User: An arginine on one of the target's helices sits among acidic side chains from an antibody's heavy chain. The target is a DUF5340 domain-containing protein from Cyanophyceae, and the binder is an Fv.

Target: MKPIPLPSHVHYELLLQLLERKTLAAVEQQPALKEQVQQMIISLRKAFAQQKQLEDICKQTQVSFECRWSLNSVAAPFDESPNIPSQTPSNVNHT

Starting binder: VH: QVQLVQSGAEVKKPGASVKVSCKASGYTFTSYWMHWVRQAPGQGLEWIGKIDPEDDRTHFNQKFEDRATLTVDRSTSTVYMELSSLRSEDTAVYYCAKQYYFVLAYWGQGTTVTVSS VL: DIQMTQSPSSLSASVGDRVTITCRTSGNIDDFLAWYQQKPGKAPKLLIYNAFVLDDAVPSRFSGSGSGTDYTLTISSLQPEDFATYYCQHDDGYTYTFGGGTKVEIK

Predicted complex (target, then binder):
Amino acid sequence: MKPIPLPSHVHYELLLQLLERKTLAAVEQQPALKEQVQQMIISLRKAFAQQKQLEDICKQTQVSFECRWSLNSVAAPFDESPNIPSQTPSNVNHT
Amino acid sequence: QVQLVQSGAEVKKPGASVKVSCKASGYTFTSYWMHWVRQAPGQGLEWIGKIDPEDDRTHFNQKFEDRATLTVDRSTSTVYMELSSLRSEDTAVYYCAKQYYFVLAYWGQGTTVTVSS
Amino acid sequence: DIQMTQSPSSLSASVGDRVTITCRTSGNIDDFLAWYQQKPGKAPKLLIYNAFVLDDAVPSRFSGSGSGTDYTLTISSLQPEDFATYYCQHDDGYTYTFGGGTKVEIK
Repeated sequence: MKPIPLPSHVHYELLLQLLERKTLAAVEQQPALKEQVQQMIISLRKAFAQQKQLEDICKQTQVSFECRWSLNSVAAPFDESPNIPSQTPSNVNHT
Repeated sequence: QVQLVQSGAEVKKPGASVKVSCKASGYTFTSYWMHWVRQAPGQGLEWIGKIDPEDDRTHFNQKFEDRATLTVDRSTSTVYMELSSLRSEDTAVYYCAKQYYFVLAYWGQGTTVTVSS
Repeated sequence: DIQMTQSPSSLSASVGDRVTITCRTSGNIDDFLAWYQQKPGKAPKLLIYNAFVLDDAVPSRFSGSGSGTDYTLTISSLQPEDFATYYCQHDDGYTYTFGGGTKVEIK
């Protein structure tokens, strides 16, 4: 069975860092905007926690997964994953 | 490996100030909030505040806003916490902690500050 | 301005017991809660974040649960190395707050 592709943890970190370090500062004195930004942070924190739980289930049940920077696999391939020939963000055909 | 190394123990008289340092290594210093937390003898953890090392922006526990100052030296990857107008109840162990995502996963060894007459 | 109340303030239990510690909040915190363990003379150690996610290398006997304003830390089978004080912690993206702590004593 091929590894389950998942987002890199860094993708969550980059979004949360922008929101928590820059966006919250920009809206600190605007209660309605502050509340909306806090809801965005809540949703992302929950999504990250759900991915961590999925990873833990995979470890406990010996199901393989891999975290990716992009839609394209960068691993050296005995697994015959098709490579994206010339475009990374728009031409994902496999894991 | 993330390391936070704090300055040594301090003994101060009431009314003085203390400045504790926290030298960071093993990560990009300006990418993460640095927090300060204290613990009086036999007591719980008390959050003092945090600083963003990129732009010096701070947030404080309201209790400390008038007496605590957080600064950074980016050239040495060091955060400083200064507490002024010291009282005997400021006797505590002071910790720096690096934020990881939204939690305090990496802590310094602690600095004992004793305020005595 | 969220206030956090831990209970009990201390407890004694035997090795192998199931231990439950509670953290109650003055308003809904949307699972923005972490649990820390602190052994005497040491800095705190992160156990759980987002109310229920174990940090890496934390033994599976630790678990977190709850929602809204009521949260729990459970140790399913207490071990001698679990003698420590446990703290809950909340943040709102600006400020951080710790609970008062729960000291766990092992017999």

How does that arginine fit into the site?

Advisor: It is Arg21, which forms salt bridges with H:Asp52 and H:Glu54. On another helical stretch, Arg45 pairs with L:Asp91. H: and L: mark the heavy and light chains, unprefixed residues are the target's, and numbering is sequential along each chain. All structures and binding outcomes here are computed, not measured.

User: Rate L:Phe32 to Leu with L:Gly93 to Met as a modification to binding.

Advisor: Beneficial, the predictions say. In CDR-L3, glycine only grazes Leu24, whereas methionine lies against Leu24, Gln38, Ile41 and Ile42, plausibly covering a largely hydrophobic patch. L:Leu32 in CDR-L1 keeps Ile42 and Arg45 but gives up Ile41. Both substitutions enter the running best.

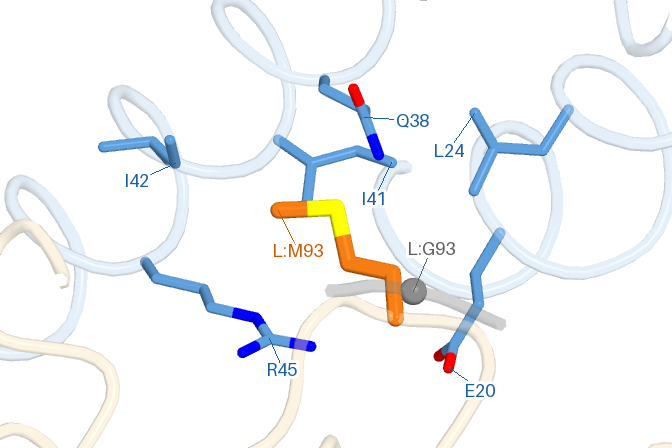
L:Gly93 to Met near Leu24, Gln38, Ile41 and Ile42, with the old side chain gray, the new one orange and target residues blue. Here and below, any dashes link polar atoms that lie close in one sampled model; some don't hold up in repeat predictions, and the text doesn't count them.

User: Are H:Ser31 to Asp, H:Trp33 to Tyr, L:Val53 to Ile and L:Met93 to Phe tolerated without loss of affinity?

Advisor: No, predicted affinity falls. The heavy-chain contacts persist, L:Ile53 adds Gln53, and L:Phe93 adds Arg45, so lost contacts don't explain it. A rigid ring may fit the patch less comfortably than flexible methionine.

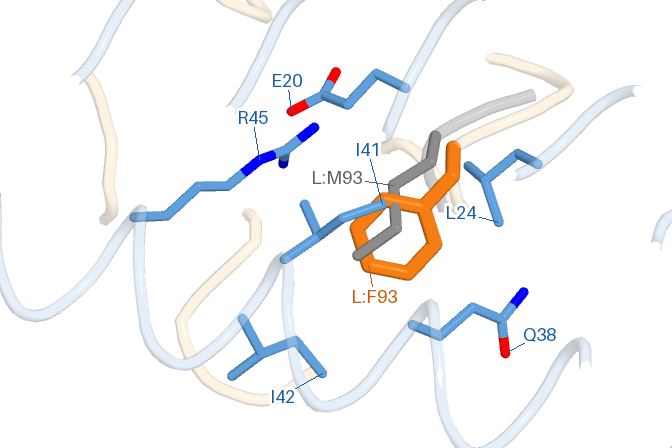
L:Met93 to Phe beside Leu24, Ile41, Ile42 and Arg45.

User: I'm curious whether H:Trp33 to Tyr, H:Tyr101 to Phe, L:Asp30 to Asn and L:Val53 to Ile hold the target more firmly than the running best does.

Advisor: Yes, more firmly in the model. Without its hydroxyl, H:Phe101 in CDR-H3 trades a hydrogen bond to the His9 backbone for packing against His9, Tyr12 and Leu16, while keeping Glu13 and Phe48. That suggests a niche suited to a nonpolar ring, though no substitution is isolated. H:Tyr33 still meets Arg21, L:Asn30 meets Ile42, and L:Ile53 meets Ala49. All four carry forward.

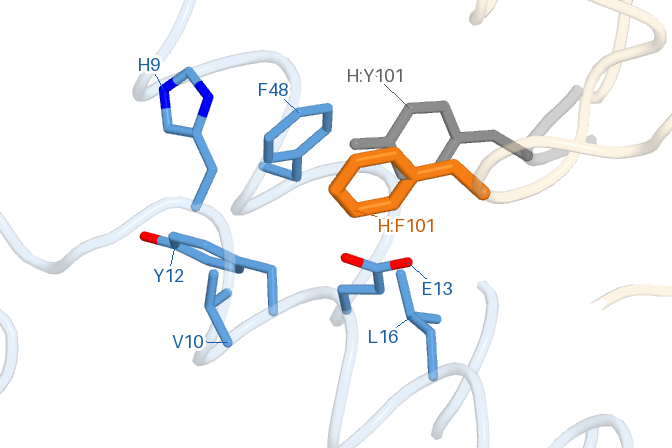
H:Tyr101 to Phe among His9, Tyr12, Glu13, Leu16 and Phe48.

User: Claim: the variant with H:Tyr32 to Asp, L:Asp31 to Leu, L:Asn50 to Gln and L:Asp91 to Ser binds better than the running best. Agree or disagree?

Advisor: Disagree; it is predicted to bind far worse. The modelled complex is too uncertain to read new contacts from. Chemically, serine cannot replace the salt bridge from L:Asp91 to Arg45, and H:Asp32 puts an acid where tyrosine hydrogen-bonds to Glu13, risking repulsion.

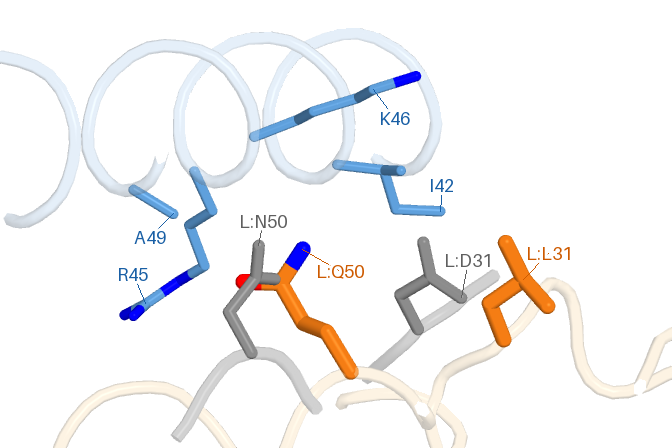
L:Asn50 to Gln and L:Asp31 to Leu, with Arg45, Lys46 and Ala49.

User: After H:Tyr33 to Met, H:Asp52 to Ser and H:Phe102 to Tyr, is the target bound more or less avidly?

Advisor: Less avidly, by prediction. Methionine hardly reaches Arg21, and serine reduces a CDR-H2 salt bridge with it to a hydrogen bond. In CDR-H3, H:Tyr102 keeps Leu16 and Arg45 but loses Phe48. A looser hold on Arg21 may contribute.

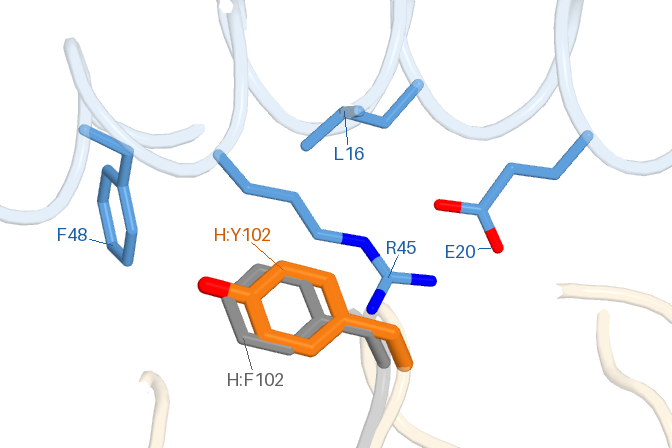
H:Phe102 to Tyr near Leu16, Arg45 and Phe48.

User: Could H:Arg57 to Tyr with H:Phe102 to Ile weaken the interaction?

Advisor: Yes, it is expected to. H:Tyr57 exchanges a hydrogen bond to the Arg21 backbone for one to Glu28. H:Ile102 retains only Arg45, dropping Leu16 and Phe48, so a short branched side chain may underfill this space.

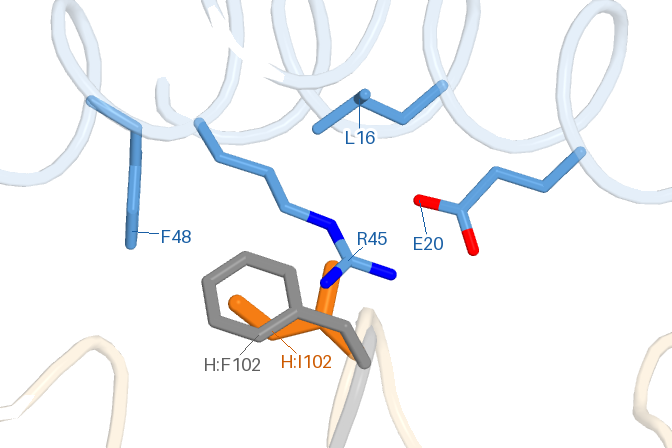
H:Phe102 to Ile, with Leu16, Arg45 and Phe48.

User: Rate L:Asn30 to Ser with L:Asp91 to Tyr.

Advisor: Very harmful, according to the model. L:Ser30 leaves Ile42 for a backbone hydrogen bond with Lys46. L:Tyr91 offers Arg45 only a backbone hydrogen bond in place of the salt bridge, and neighboring contacts with Gln38 and Ile42 vanish. The missing charge is a likely cause.

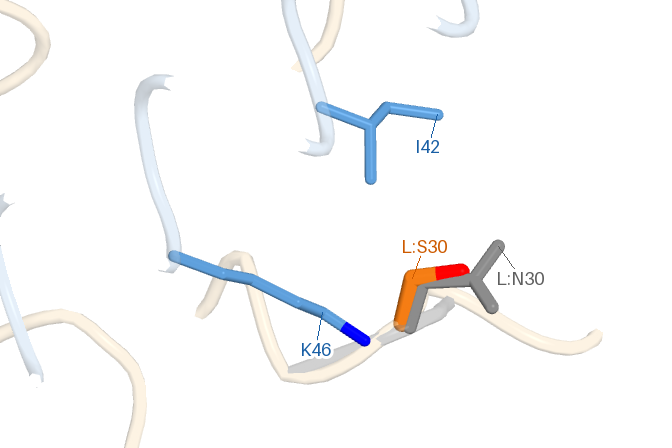
L:Asn30 to Ser near Ile42 and Lys46, with the old binder laid onto the new pose.

User: Are H:Ser31 to Gln, L:Met93 to Tyr and L:Tyr94 to Leu tolerated?

Advisor: No, much of the predicted affinity is lost. H:Gln31 keeps its backbone hydrogen bonds, and L:Tyr93 adds Arg45. But L:Leu94 makes no lasting contact, where tyrosine hydrogen-bonds to the Leu24 backbone and rests on Leu24, Glu28 and Lys34. Leucine probably lacks the reach, and it has no hydroxyl.

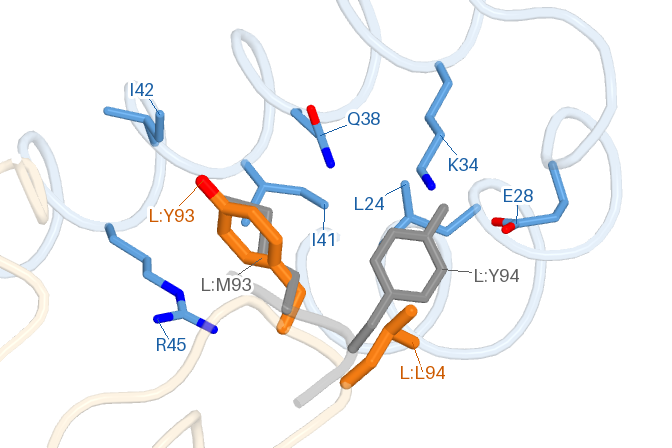
L:Met93 to Tyr and L:Tyr94 to Leu near Leu24, Glu28, Lys34 and Ile41.

User: Do L:Tyr49 to His, L:Asp56 to Asn and L:Asp91 to Ser leave the target bound more firmly?

Advisor: No, far less firmly in the prediction. The framework residue L:Tyr49 rests on Phe48, which histidine fails to do. Neutralizing the aspartates removes salt bridges to Lys52 and Arg45. New heavy-chain contacts with Glu13 and Glu20 apparently cannot compensate.

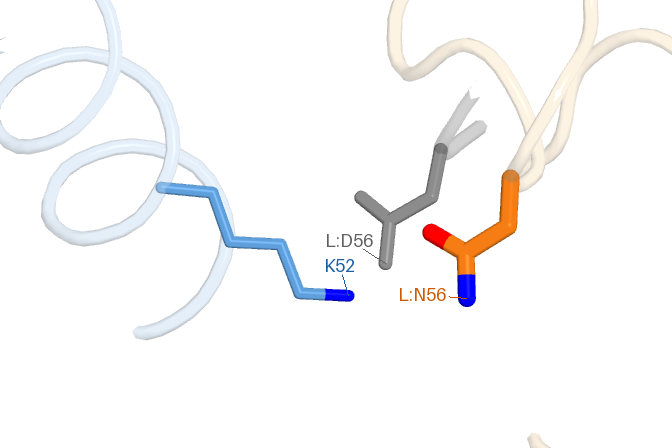
L:Asp56 to Asn beside Lys52.

User: Claim: H:Thr30 to Val with L:Leu32 to Ala beats the running best. Agree?

Advisor: Disagree; computed binding is about equal, so the running best stays. H:Val30 still bonds to Arg21 through its backbone. L:Ala32 loses Ile42 and only brushes Arg45, but L:Met93 now touches Arg45, perhaps making up the difference.

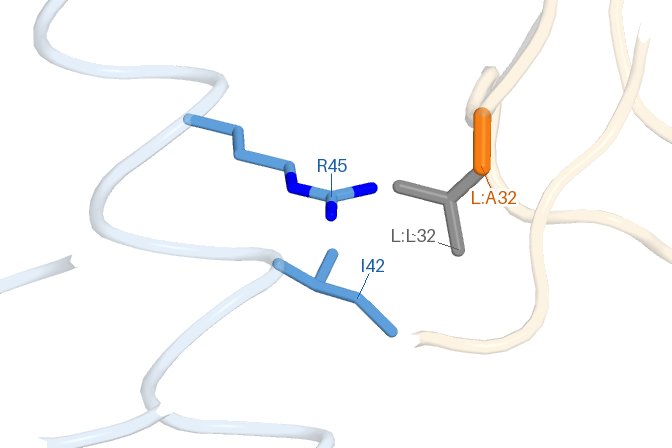
L:Leu32 to Ala near Ile42 and Arg45.

User: After H:Ser31 to Asp, L:Leu32 to Phe and L:Met93 to Gly, is binding more or less avid?

Advisor: Less avid, the model suggests. H:Asp31 keeps its backbone bonds and L:Phe32 regains Ile41, but glycine gives up methionine's packing, and the L:Asp56 salt bridge to Lys52 disappears. Together with the alanine result, this points to L:Met93 mattering more than L:Leu32.

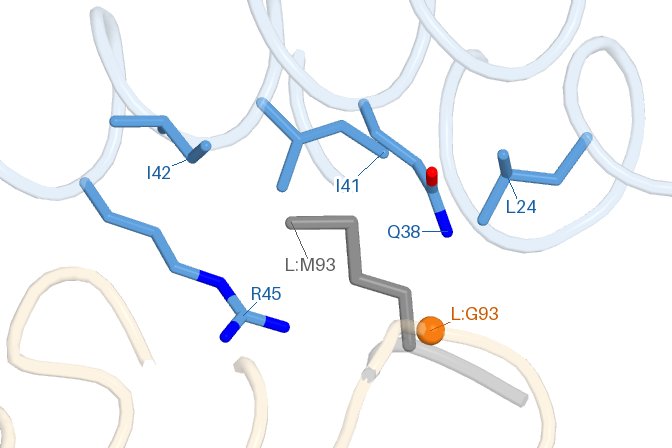
L:Met93 to Gly, with Leu24, Gln38, Ile41 and Ile42.

User: Could H:Phe101 to Leu with L:Met93 to Phe weaken the interaction?

Advisor: Yes, weakening is predicted. Leucine keeps Glu13 and Phe48 but loses His9, Tyr12 and Leu16, suggesting that this niche needs a ring's breadth. L:Phe93 again adds Arg45, while nearby L:Asp92 loses its backbone bond to Gln38.

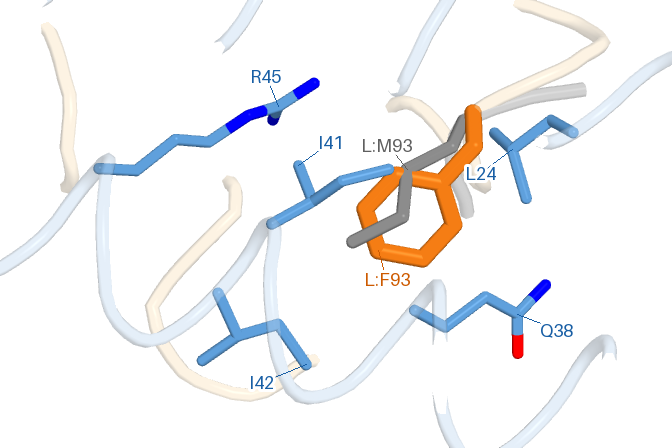
L:Met93 to Phe among Leu24, Gln38, Ile41, Ile42 and Arg45.

User: Rate H:Phe102 to Gly, L:Asp31 to Leu and L:Ile53 to Thr.

Advisor: Harmful, going by the prediction. Glycine abandons Leu16 and Phe48 and only skims Glu20 and Arg45, probably leaving a gap. The others change little: L:Leu31 remains marginal at Lys46, and L:Thr53 still meets Ala49.

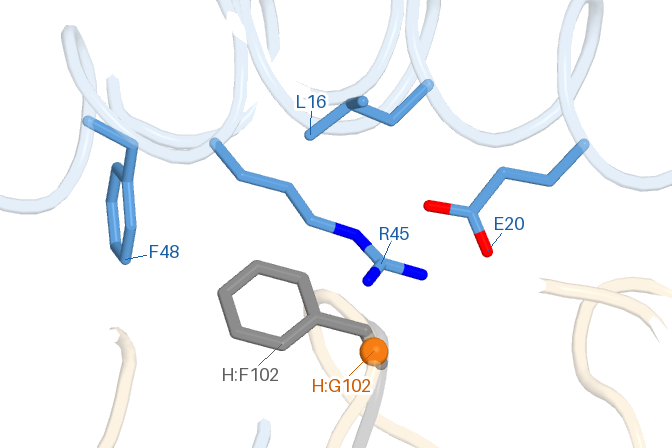
H:Phe102 to Gly near Leu16, Glu20, Arg45 and Phe48.

User: Are H:Ser31 to Asp, L:Asn30 to Val, L:Ile53 to Trp and L:Met93 to Thr tolerated?

Advisor: No, modelled affinity drops sharply. L:Thr93 hydrogen-bonds to Gln38 and keeps Ile41 but misses Leu24 and Ile42. L:Val30 also slips from Ile42. L:Trp53 adds Gln53 while L:Tyr49 loses Phe48, and H:Asp31 keeps its bonds. Thinner hydrophobic packing is a plausible cause.

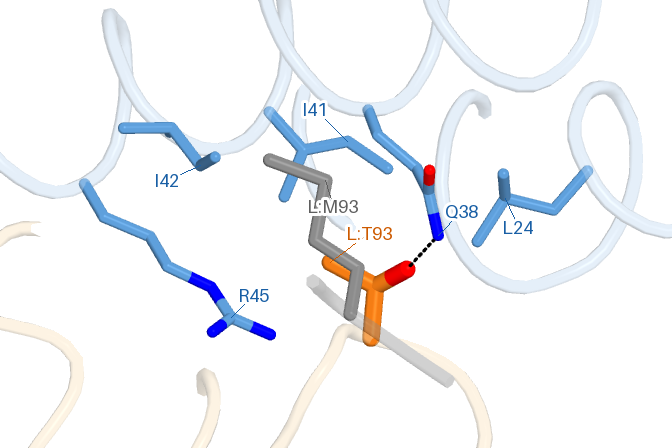
L:Met93 to Thr beside Leu24, Gln38, Ile41 and Ile42.

User: I'm curious whether H:Ser31 to Asp, H:Phe102 to Met and L:Ala51 to Asn give a firmer hold.

Advisor: Yes, firmer, as computed. H:Met102 keeps Arg45 and swaps Leu16 and Phe48 for Glu20 and Ile41, so the earlier losses of those contacts need not have been decisive. Glu20 also gains packing from H:Tyr33 and a salt bridge from H:Lys50, though H:Asp55 lets go of Lys22. H:Asp31 keeps its backbone bond to Arg21 but not Gln17, and L:Asn51 makes no stable contact. Methionine's flexibility may allow the rearrangement, but it is not tested alone. All three join the running best.

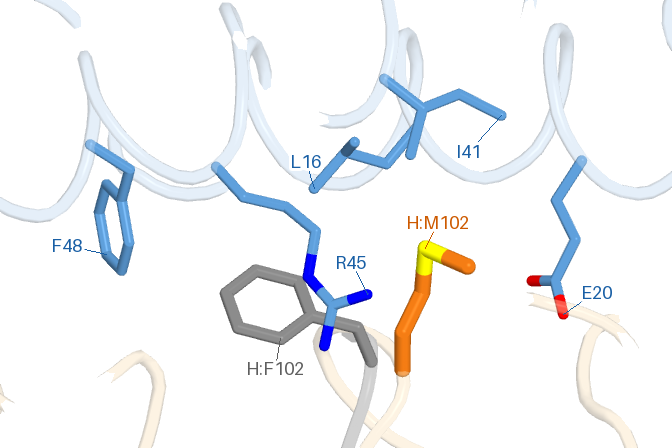
H:Phe102 to Met among Leu16, Glu20, Ile41, Arg45 and Phe48.

User: Claim: H:Tyr100 to Phe, L:Asn50 to Gln and L:Tyr94 to Asn improve on the running best. Agree?

Advisor: Disagree; predicted binding is worse. H:Phe100 in CDR-H3 loosens from Glu13, and L:Asn94 from Lys34. L:Gln50 in CDR-L2 packs against Arg45 and Ala49 instead of hydrogen-bonding to the Arg45 backbone. The binder shifts, and H:Tyr33, H:Lys50 and H:Gln99 all lose Glu20, which may account for the decline.

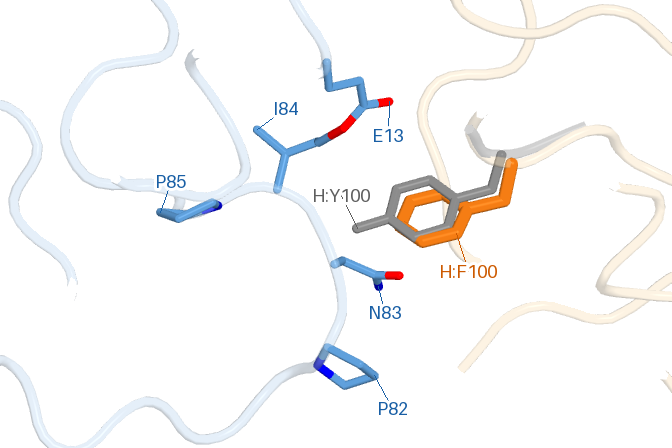
H:Tyr100 to Phe near Glu13 and Pro82.

User: After H:Thr30 to Ala, H:Tyr32 to Ile and L:Asp91 to Glu, is binding more or less avid?

Advisor: Less avid, the calculation indicates. In CDR-H1, H:Ala30 loses the backbone bond to Arg21, while H:Ile32 keeps Gln17 and adds Arg21. L:Glu91 preserves the Arg45 salt bridge, though its extra length may fit less well. The contacts don't single out a cause.

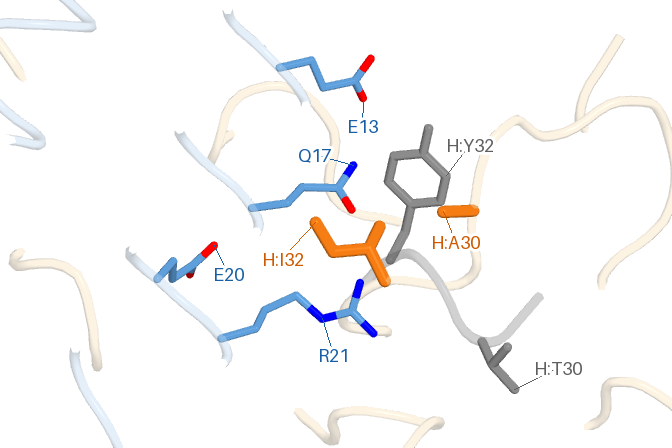
H:Tyr32 to Ile and H:Thr30 to Ala near Gln17 and Arg21.

User: Which design is best overall?

Advisor: The one from the H:Met102 trial, predicted to bind far better than the start, with a confidently modelled interface. It carries H:Asp31, H:Tyr33, H:Phe101, H:Met102, L:Asn30, L:Leu32, L:Asn51, L:Ile53 and L:Met93.

Final binder: VH: QVQLVQSGAEVKKPGASVKVSCKASGYTFTDYYMHWVRQAPGQGLEWIGKIDPEDDRTHFNQKFEDRATLTVDRSTSTVYMELSSLRSEDTAVYYCAKQYFMVLAYWGQGTTVTVSS VL: DIQMTQSPSSLSASVGDRVTITCRTSGNINDLLAWYQQKPGKAPKLLIYNNFILDDAVPSRFSGSGSGTDYTLTISSLQPEDFATYYCQHDDMYTYTFGGGTKVEIK

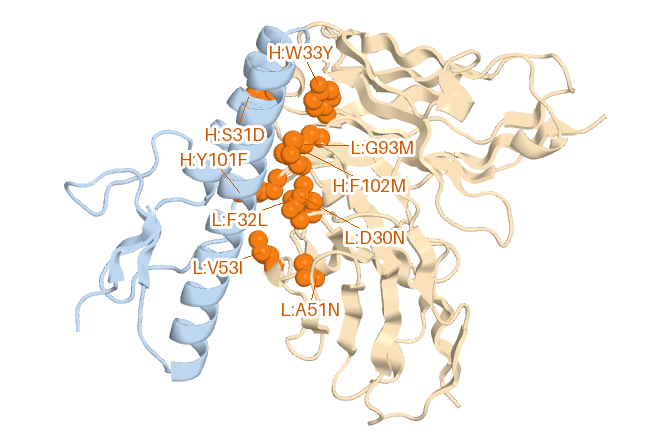
The whole final complex, with the target pale blue, the binder pale orange and side chains that differ from the start as orange spheres.

User: What does this target want from a binder?

Advisor: The predictions favor acids facing its arginines: H:Asp52 and H:Glu54 at Arg21, and L:Asp91 at Arg45. Glu20 is well served by H:Lys50 and H:Gln99, with H:Tyr33 packed alongside.

They also favor well-fitted nonpolar side chains: phenylalanine at H:101 among His9, Tyr12, Leu16 and Phe48, and flexible methionines at L:93, over Leu24, Ile41 and Ile42, and at H:102, between Glu20 and Arg45. Tyrosines are worth keeping at L:49, against Phe48, and L:94, against Lys34. L:32 seems more forgiving.

They disfavor removing the charge at L:91, placing rings or small residues at L:93, and shrinking H:101, or using glycine, isoleucine or tyrosine at H:102. Because every trial combines substitutions, each of these preferences remains an inference.